# Designing a minibinder against a DUF2489 domain-containing protein

Target, a DUF2489 domain-containing protein from Pseudomonadota: MGIELATLGAWVFSVITAGIAYKAAVRKHSETTKDSDKSIYVAAVTNERAKWREELRKSVAEFCMLSIESSPNIPKLLQLKIDIILRLNPRANDPAFTQRHKFDHEIRESVNAIFAAAKTSNSQVILDQVNKLEGSAQELLKQEWEKSKAEAFSGKVK

Starting binder, 64 residues: SSPEARRLVRRLDREHRVAFDTEEAIDPDSPDYDEQLRRLLEAWRRVKRARRDYVAQVEREAAQ

The two are predicted to dock like this:
Amino acid sequence: MGIELATLGAWVFSVITAGIAYKAAVRKHSETTKDSDKSIYVAAVTNERAKWREELRKSVAEFCMLSIESSPNIPKLLQLKIDIILRLNPRANDPAFTQRHKFDHEIRESVNAIFAAAKTSNSQVILDQVNKLEGSAQELLKQEWEKSKAEAFSGKVK
Amino acid sequence: SSPEARRLVRRLDREHRVAFDTEEAIDPDSPDYDEQLRRLLEAWRRVKRARRDYVAQVEREAAQ
Repeated sequence: MGIELATLGAWVFSVITAGIAYKAAVRKHSETTKDSDKSIYVAAVTNERAKWREELRKSVAEFCMLSIESSPNIPKLLQLKIDIILRLNPRANDPAFTQRHKFDHEIRESVNAIFAAAKTSNSQVILDQVNKLEGSAQELLKQEWEKSKAEAFSGKVK
Repeated sequence: SSPEARRLVRRLDREHRVAFDTEEAIDPDSPDYDEQLRRLLEAWRRVKRARRDYVAQVEREAAQ
């Protein structure tokens, strides 16, 4: 069964449309609002963090789905690996910071292990590591969502 | 991978590190807090552009 082009088109269109609507809303808000000037930058940062969470979720899900295929598309799996890694804190690789960023570290380790196992068709390693990756990704996304709730309560980023 | 793709992934890695360092340095109590947020937004735009350029190069090479 081939790729469903209508489904892919709908996902790409939704991402582009959301980006366009966001830029228009930010521009219009800054031109007309007098009581919420500080909220313009806070709102923009909060929205980019929400996009980051959604894009990470999608990339992890697609990476996992492609990795378990009987003949995985290795170049596409590599692109998804890079997309996931680029959303992780790079300090997680420094031993001094690994515990502070443990889910970033765990995700990176799992993604690298899955990619290597896909190149050698090691199905057991893939399945074991997909379970770990899903768990670590859920924990990281939960932490980042809790941070966003705290920011909304305080009205401050960080 | 090609020399161009390697150059683009190094640029992407550099922008990625800058964006995370910029976010880590944000101080809501600083007098330049708004400027810090503006810089963070620009750092994220730089990552997006660097990723776009890298992915486009990889796709061009895969089509050859």

The binder lays two helices across the target. Helix 1 meets mainly target L86 to R91, while helix 2 follows the target helix bearing Y41, V45 and E48 and also reaches target V157. All structures and outcomes here come from computation, not measurement.

Each design is made from the running best and compared with it. Residues belong to the binder unless marked as the target's.

## E24->Q + D34->F

E24 hydrogen-bonds to the backbone of target K158, and D34 rests against target Y41. With both edits, predicted binding holds steady. Q24 only grazes target K158, and F34 lies on target K38 and V42 instead, perhaps an even exchange. The starting binder remains the running best.

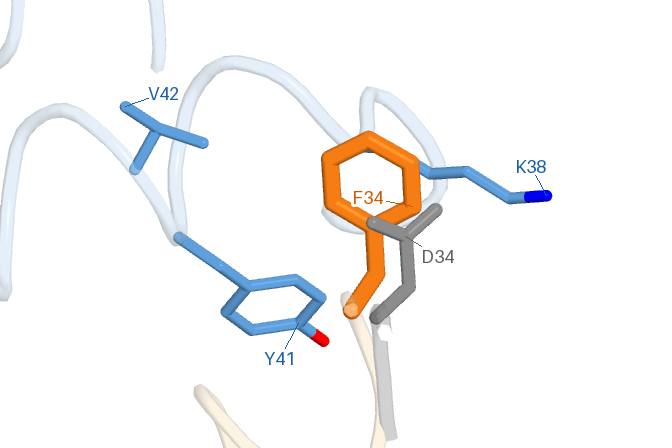
D34->F near target K38, Y41 and V42, with the old side chain gray, the new one orange and target residues blue. Each close-up shows one of several predicted models, with close polar atoms joined by dashes; the text follows the consensus of the predictions, so the two can differ.

## L41->F + R52->A

L41 sits on target A44 and V45, while R52 has no lasting contact. All told, this variant is predicted to bind far more weakly and is dropped. It cannot be placed reliably on the target. The ring may be too bulky here, though losing R52 could also matter.

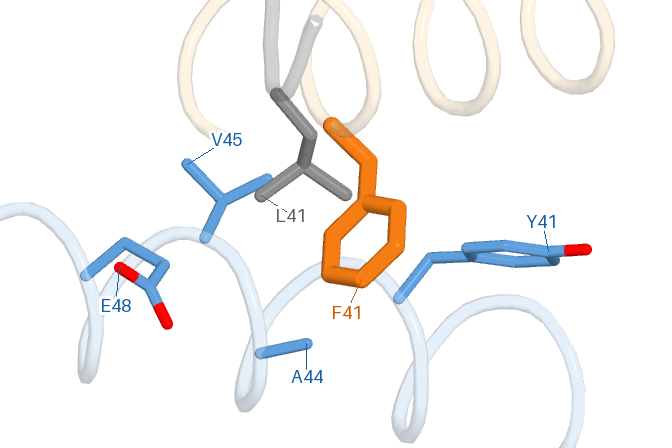
L41->F with target Y41, A44, V45 and E48.

## K48->H

K48 forms a salt bridge with target E48. If this edit were made, binding would probably be compromised, so lysine stays. H48 manages a hydrogen bond to the same glutamate, and W44 loses its packing on target V45 and E48. A shorter, mostly neutral histidine seems a poor substitute for a positive charge.

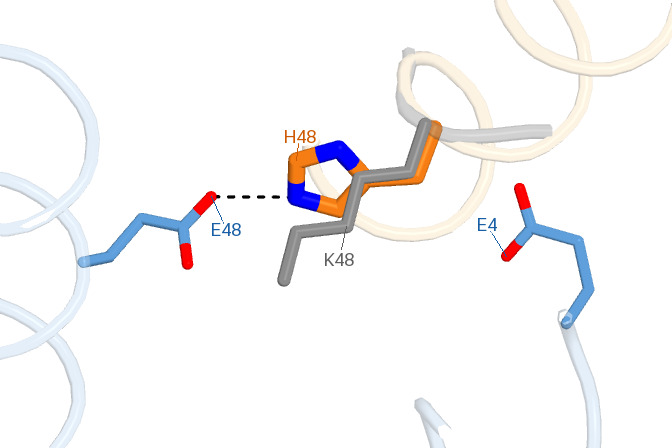
K48->H with target E4 and E48, the old binder overlaid on the new pose.

## V9->S + D21->Y

V9 makes no consistent contact, and D21 pairs with target R91. Introducing these edits greatly increases predicted affinity, and this design becomes the running best. S9 stays clear of the target. Y21 lies against target R91, which now forms a salt bridge with E24, and V55 and E59 reach target Q79. Giving the arginine both a ring and an acid plausibly helps, although neither edit is tested alone.

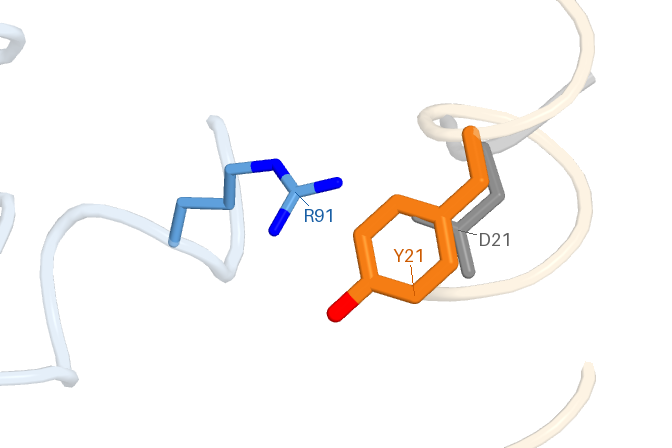
D21->Y with target R91.

## A19->V + W44->Y

A19 has no regular partner, while W44 covers target V45, E48 and R49. Owing to this pair, the modelled complex strengthens, and both edits carry forward. V19 and Y44 each touch target W52, and Y44 retains target E48. Enclosing the large, nonpolar indole from both helices may explain the gain.

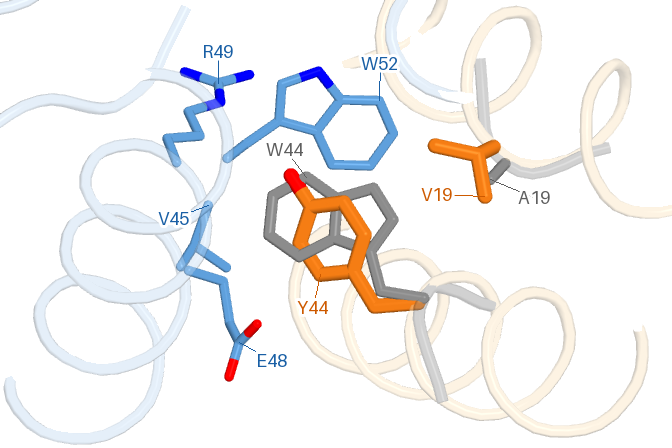
A19->V + W44->Y with target V45, E48, R49 and W52.

## F20->R + E24->R

F20 nestles against target W52 and R87 to P90, and E24 pairs with target R91. With two arginines, predicted binding weakens sharply, and the running best stands. R20 touches only target N89, R24 faces the like charge of target R91, and H16 and R17 lose contacts. Lost packing and repulsion probably both contribute.

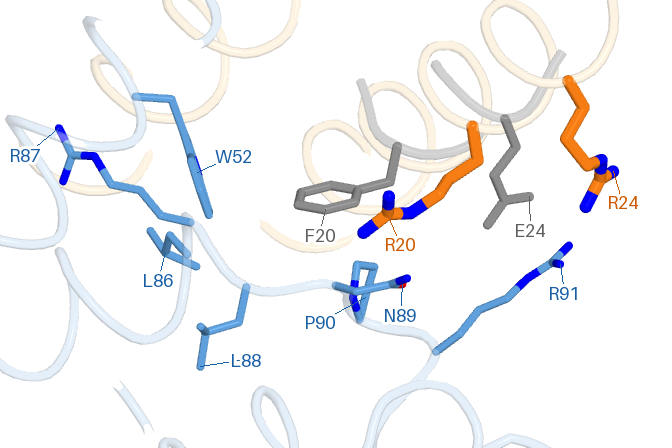
F20->R + E24->R with target W52 and L86 to R91.

## F20->D + L40->F

F20 spans target W52 and R87 to P90, while L40 leans on target V45. All told, the variant is expected to bind much more weakly and is set aside. No dependable binding arrangement emerges. Aspartate may be too small and polar to replace the ring, and F40 may crowd its site.

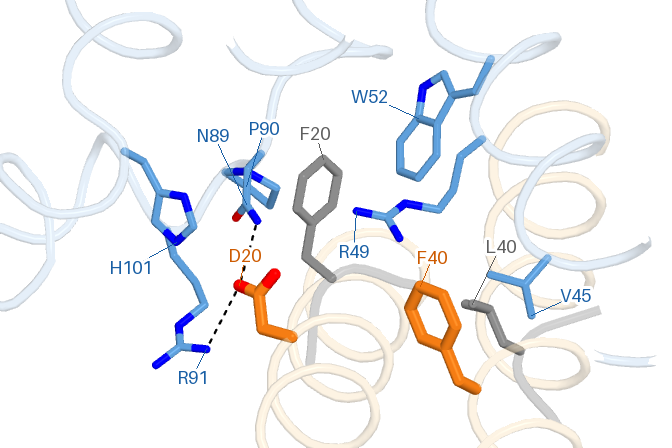
F20->D + L40->F with target V45, R49, W52 and N89 to R91.

## Y33->E + R51->M

Y33 hydrogen-bonds to the backbone of target V157, while R51 pairs with target D83 and touches target L86. If both edits were made, binding would probably be severely compromised, so neither is kept. E33 merely brushes target V42, and M51 meets target D83 and L86 without a charge. A new salt bridge from D29 to target K156 apparently cannot replace the two lost polar links.

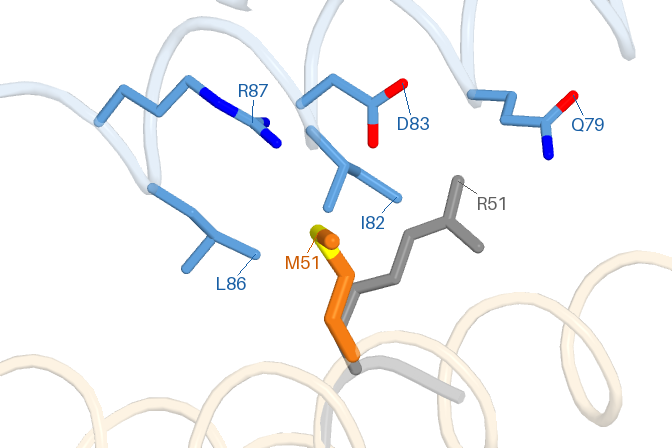
R51->M with target Q79, I82, D83, L86 and R87.

## H16->L

H16 hydrogen-bonds to the backbone of target I85, L86 and L88, and touches target L86 and P90. Introducing leucine greatly decreases predicted affinity, so histidine stays. L16 fits against target W52, L86 and P90 but has no side-chain hydrogen bonds to offer, and F20 loses target R87. A nonpolar group probably suits this stretch of polar backbone poorly.

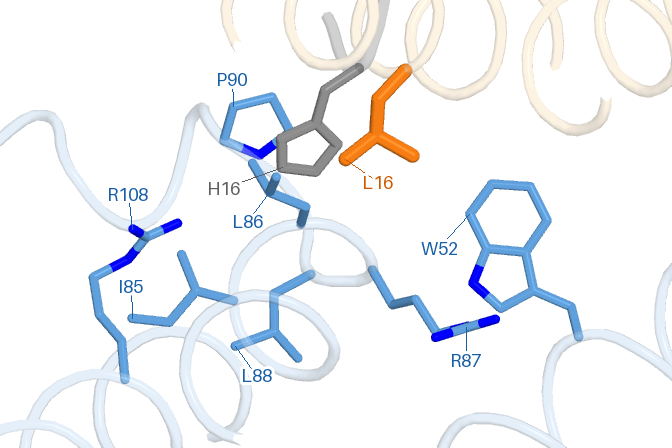
H16->L with target W52, I85 to L88 and P90.

## V55->A

V55 touches target Q79. Owing to this edit, the modelled complex strengthens, giving a new running best. A55 has no lasting contact, but H16 gains target W52, Y21 gains target P90, and R51 pairs with target E55. The smaller residue may let the binder settle differently. H16 also gives up backbone bonds to target L86 and L88, so those bonds alone may not explain its value.

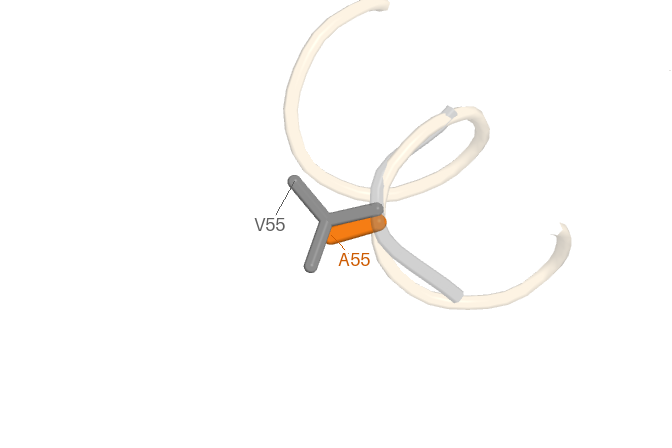
V55->A, with the old binder overlaid on the new pose and no target residue close enough to draw.

## V58->I

V58 has no consistent target partner. With isoleucine, predicted binding holds steady, and the running best is unchanged. I58 also stays off the target, which likely explains the tolerance, although V47 loses contact with target W52.

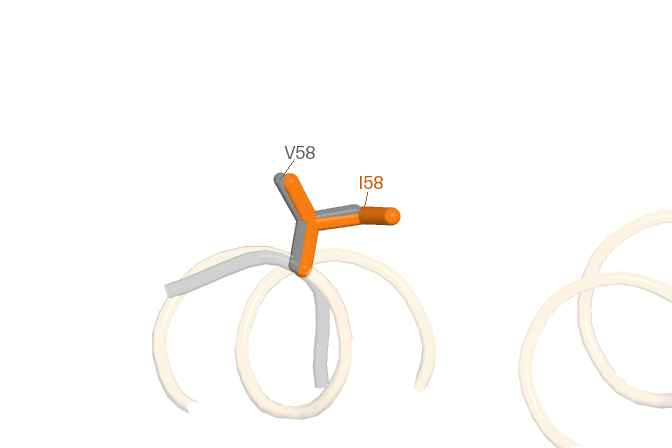
V58->I, with no target residue near enough to show.

## Y44->D + R51->N

Y44 lies on target E48 and W52, while R51 pairs with target E55 near the like-charged target R87. All told, this variant is predicted to bind far more weakly and is discarded. D44 puts a negative charge beside target E48, N51 hydrogen-bonds to target D83, and H16 and V19 leave target W52. Repulsion, the uncovered tryptophan and the lost salt bridge could all contribute.

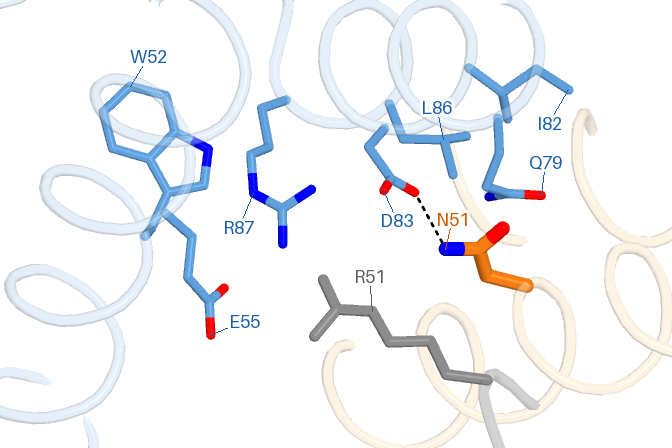
R51->N with target W52, E55, D83, L86 and R87.

## L12->A + V19->T

L12 rests on target L86, and V19 on target W52. If these edits were made, binding would probably suffer badly, so both are left out. A12 scarcely reaches target L86, and T19 has no stable contact. The binder shifts, and H16, Y44 and V47 all lose target W52, suggesting that one or both original side chains hold it in position.

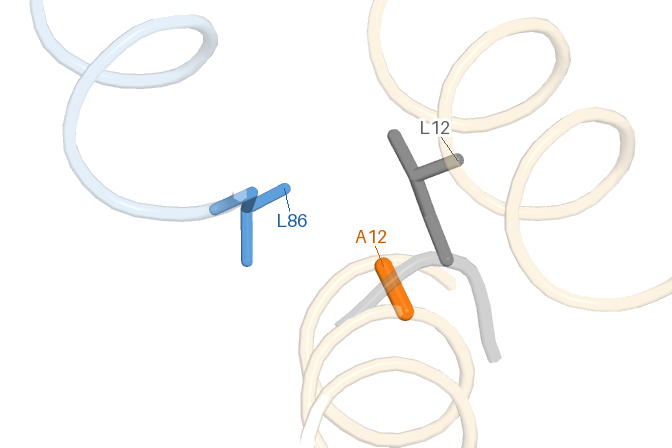
L12->A with target L86.

## R38->Y

R38 lies against target Y41. Introducing tyrosine leaves predicted affinity about the same, and the edit is not adopted. Y38 touches the same ring, so this position seems to need a packing surface more than a charge.

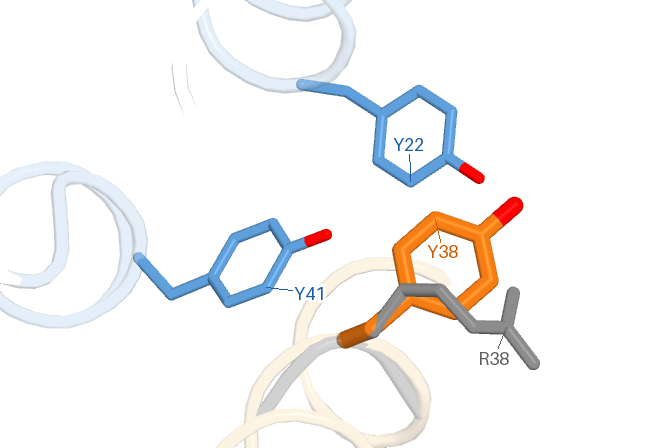
R38->Y with target Y22 and Y41, the old binder overlaid on the new pose.

## D13->Y

D13 touches target L86. After this edit, the modelled complex holds about as well as before, and D13 is retained. Y13 reaches both target I82 and L86. The contacts do not explain why the extra packing brings no gain.

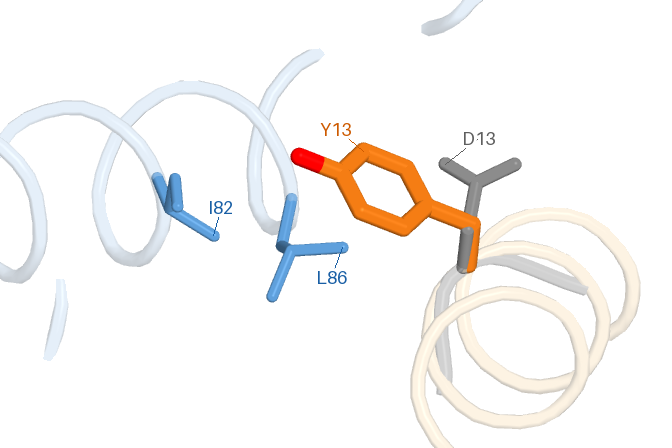
D13->Y with target I82 and L86.

## F20->Y + E23->M

F20 contacts target W52 and R87 to P90, and E23 forms a salt bridge with target R49. With this pair, predicted binding weakens, and the running best stays. Y20 keeps target R87 to P90 and hydrogen-bonds to the backbone of target R87, but it loses target W52, as do H16 and V19. M23 finds no partner. Either the lost tryptophan contacts or the missing salt bridge could be responsible.

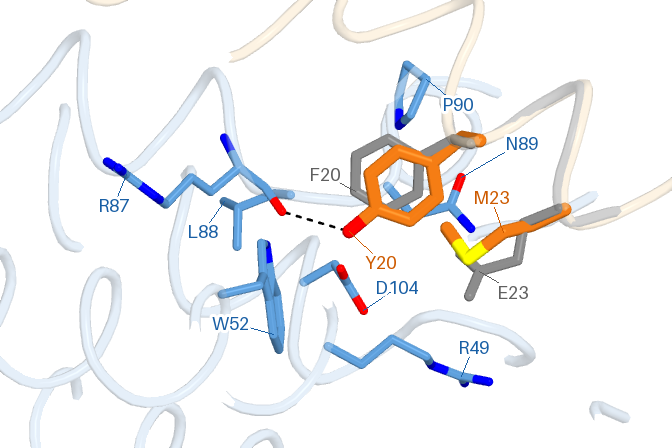
F20->Y + E23->M with target R49, W52 and R87 to P90.

## F20->L + K48->E

F20 bridges target W52 and R87 to P90, while K48 pairs with target E48 near the like-charged target K51. All told, the variant is expected to bind much more weakly and is not kept. L20 reaches only target N89 and P90, and the binder's new E48 sits near the negative target E55. Reduced packing and the reversed charge are both plausible causes.

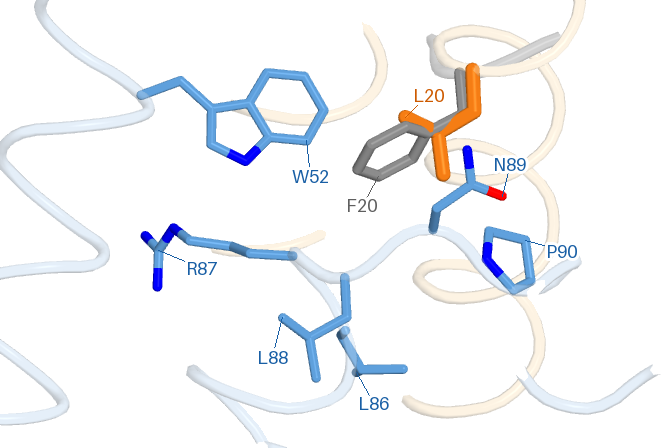
F20->L with target W52 and L86 to P90.

## The overall best design

The best design carries V9->S + A19->V + D21->Y + W44->Y + V55->A. It is predicted to bind far more strongly than the starting binder, and its interface is modelled with confidence.

Its sequence: SSPEARRLSRRLDREHRVVFYTEEAIDPDSPDYDEQLRRLLEAYRRVKRARRDYAAQVEREAAQ

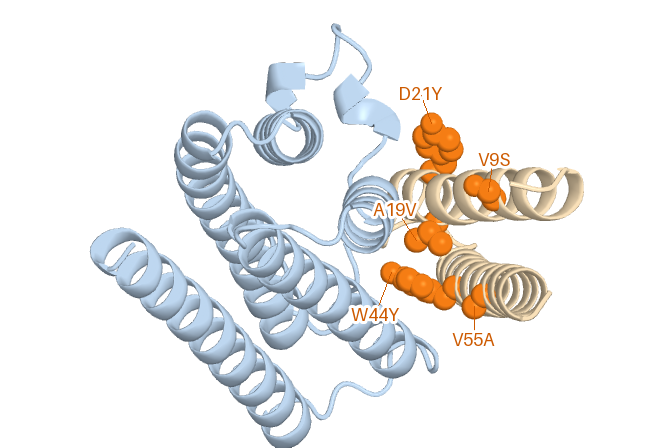
The whole final complex, with the target pale blue, the binder pale orange and side chains that differ from the start as orange spheres.

## What this target wants

The predictions favor a cluster around target W52, formed by H16, V19, F20, Y44 and V47, with L12 on target L86. Phenylalanine looks best at 20, where it also covers target R87 to P90, although every replacement comes with a second edit. Single edits support histidine over leucine at 16, lysine over histidine at 48, and alanine over valine at 55.

Around that cluster, they favor complementary charges: E23 for target R49, E24 alongside the Y21 ring for target R91, K48 for target E48, and R51 for target E55. Further along, the favored design keeps leucines at 37, 40 and 41 against target V45, and Y33 bonded to the backbone of target V157. Positions 13, 34, 38 and 58 appear tolerant.

The paired edits suggest avoiding acids at 44 and 48, a positive charge at 24, charged residues at 20, aromatic bulk at 40 and 41, and smaller or more polar residues at 12 and 19.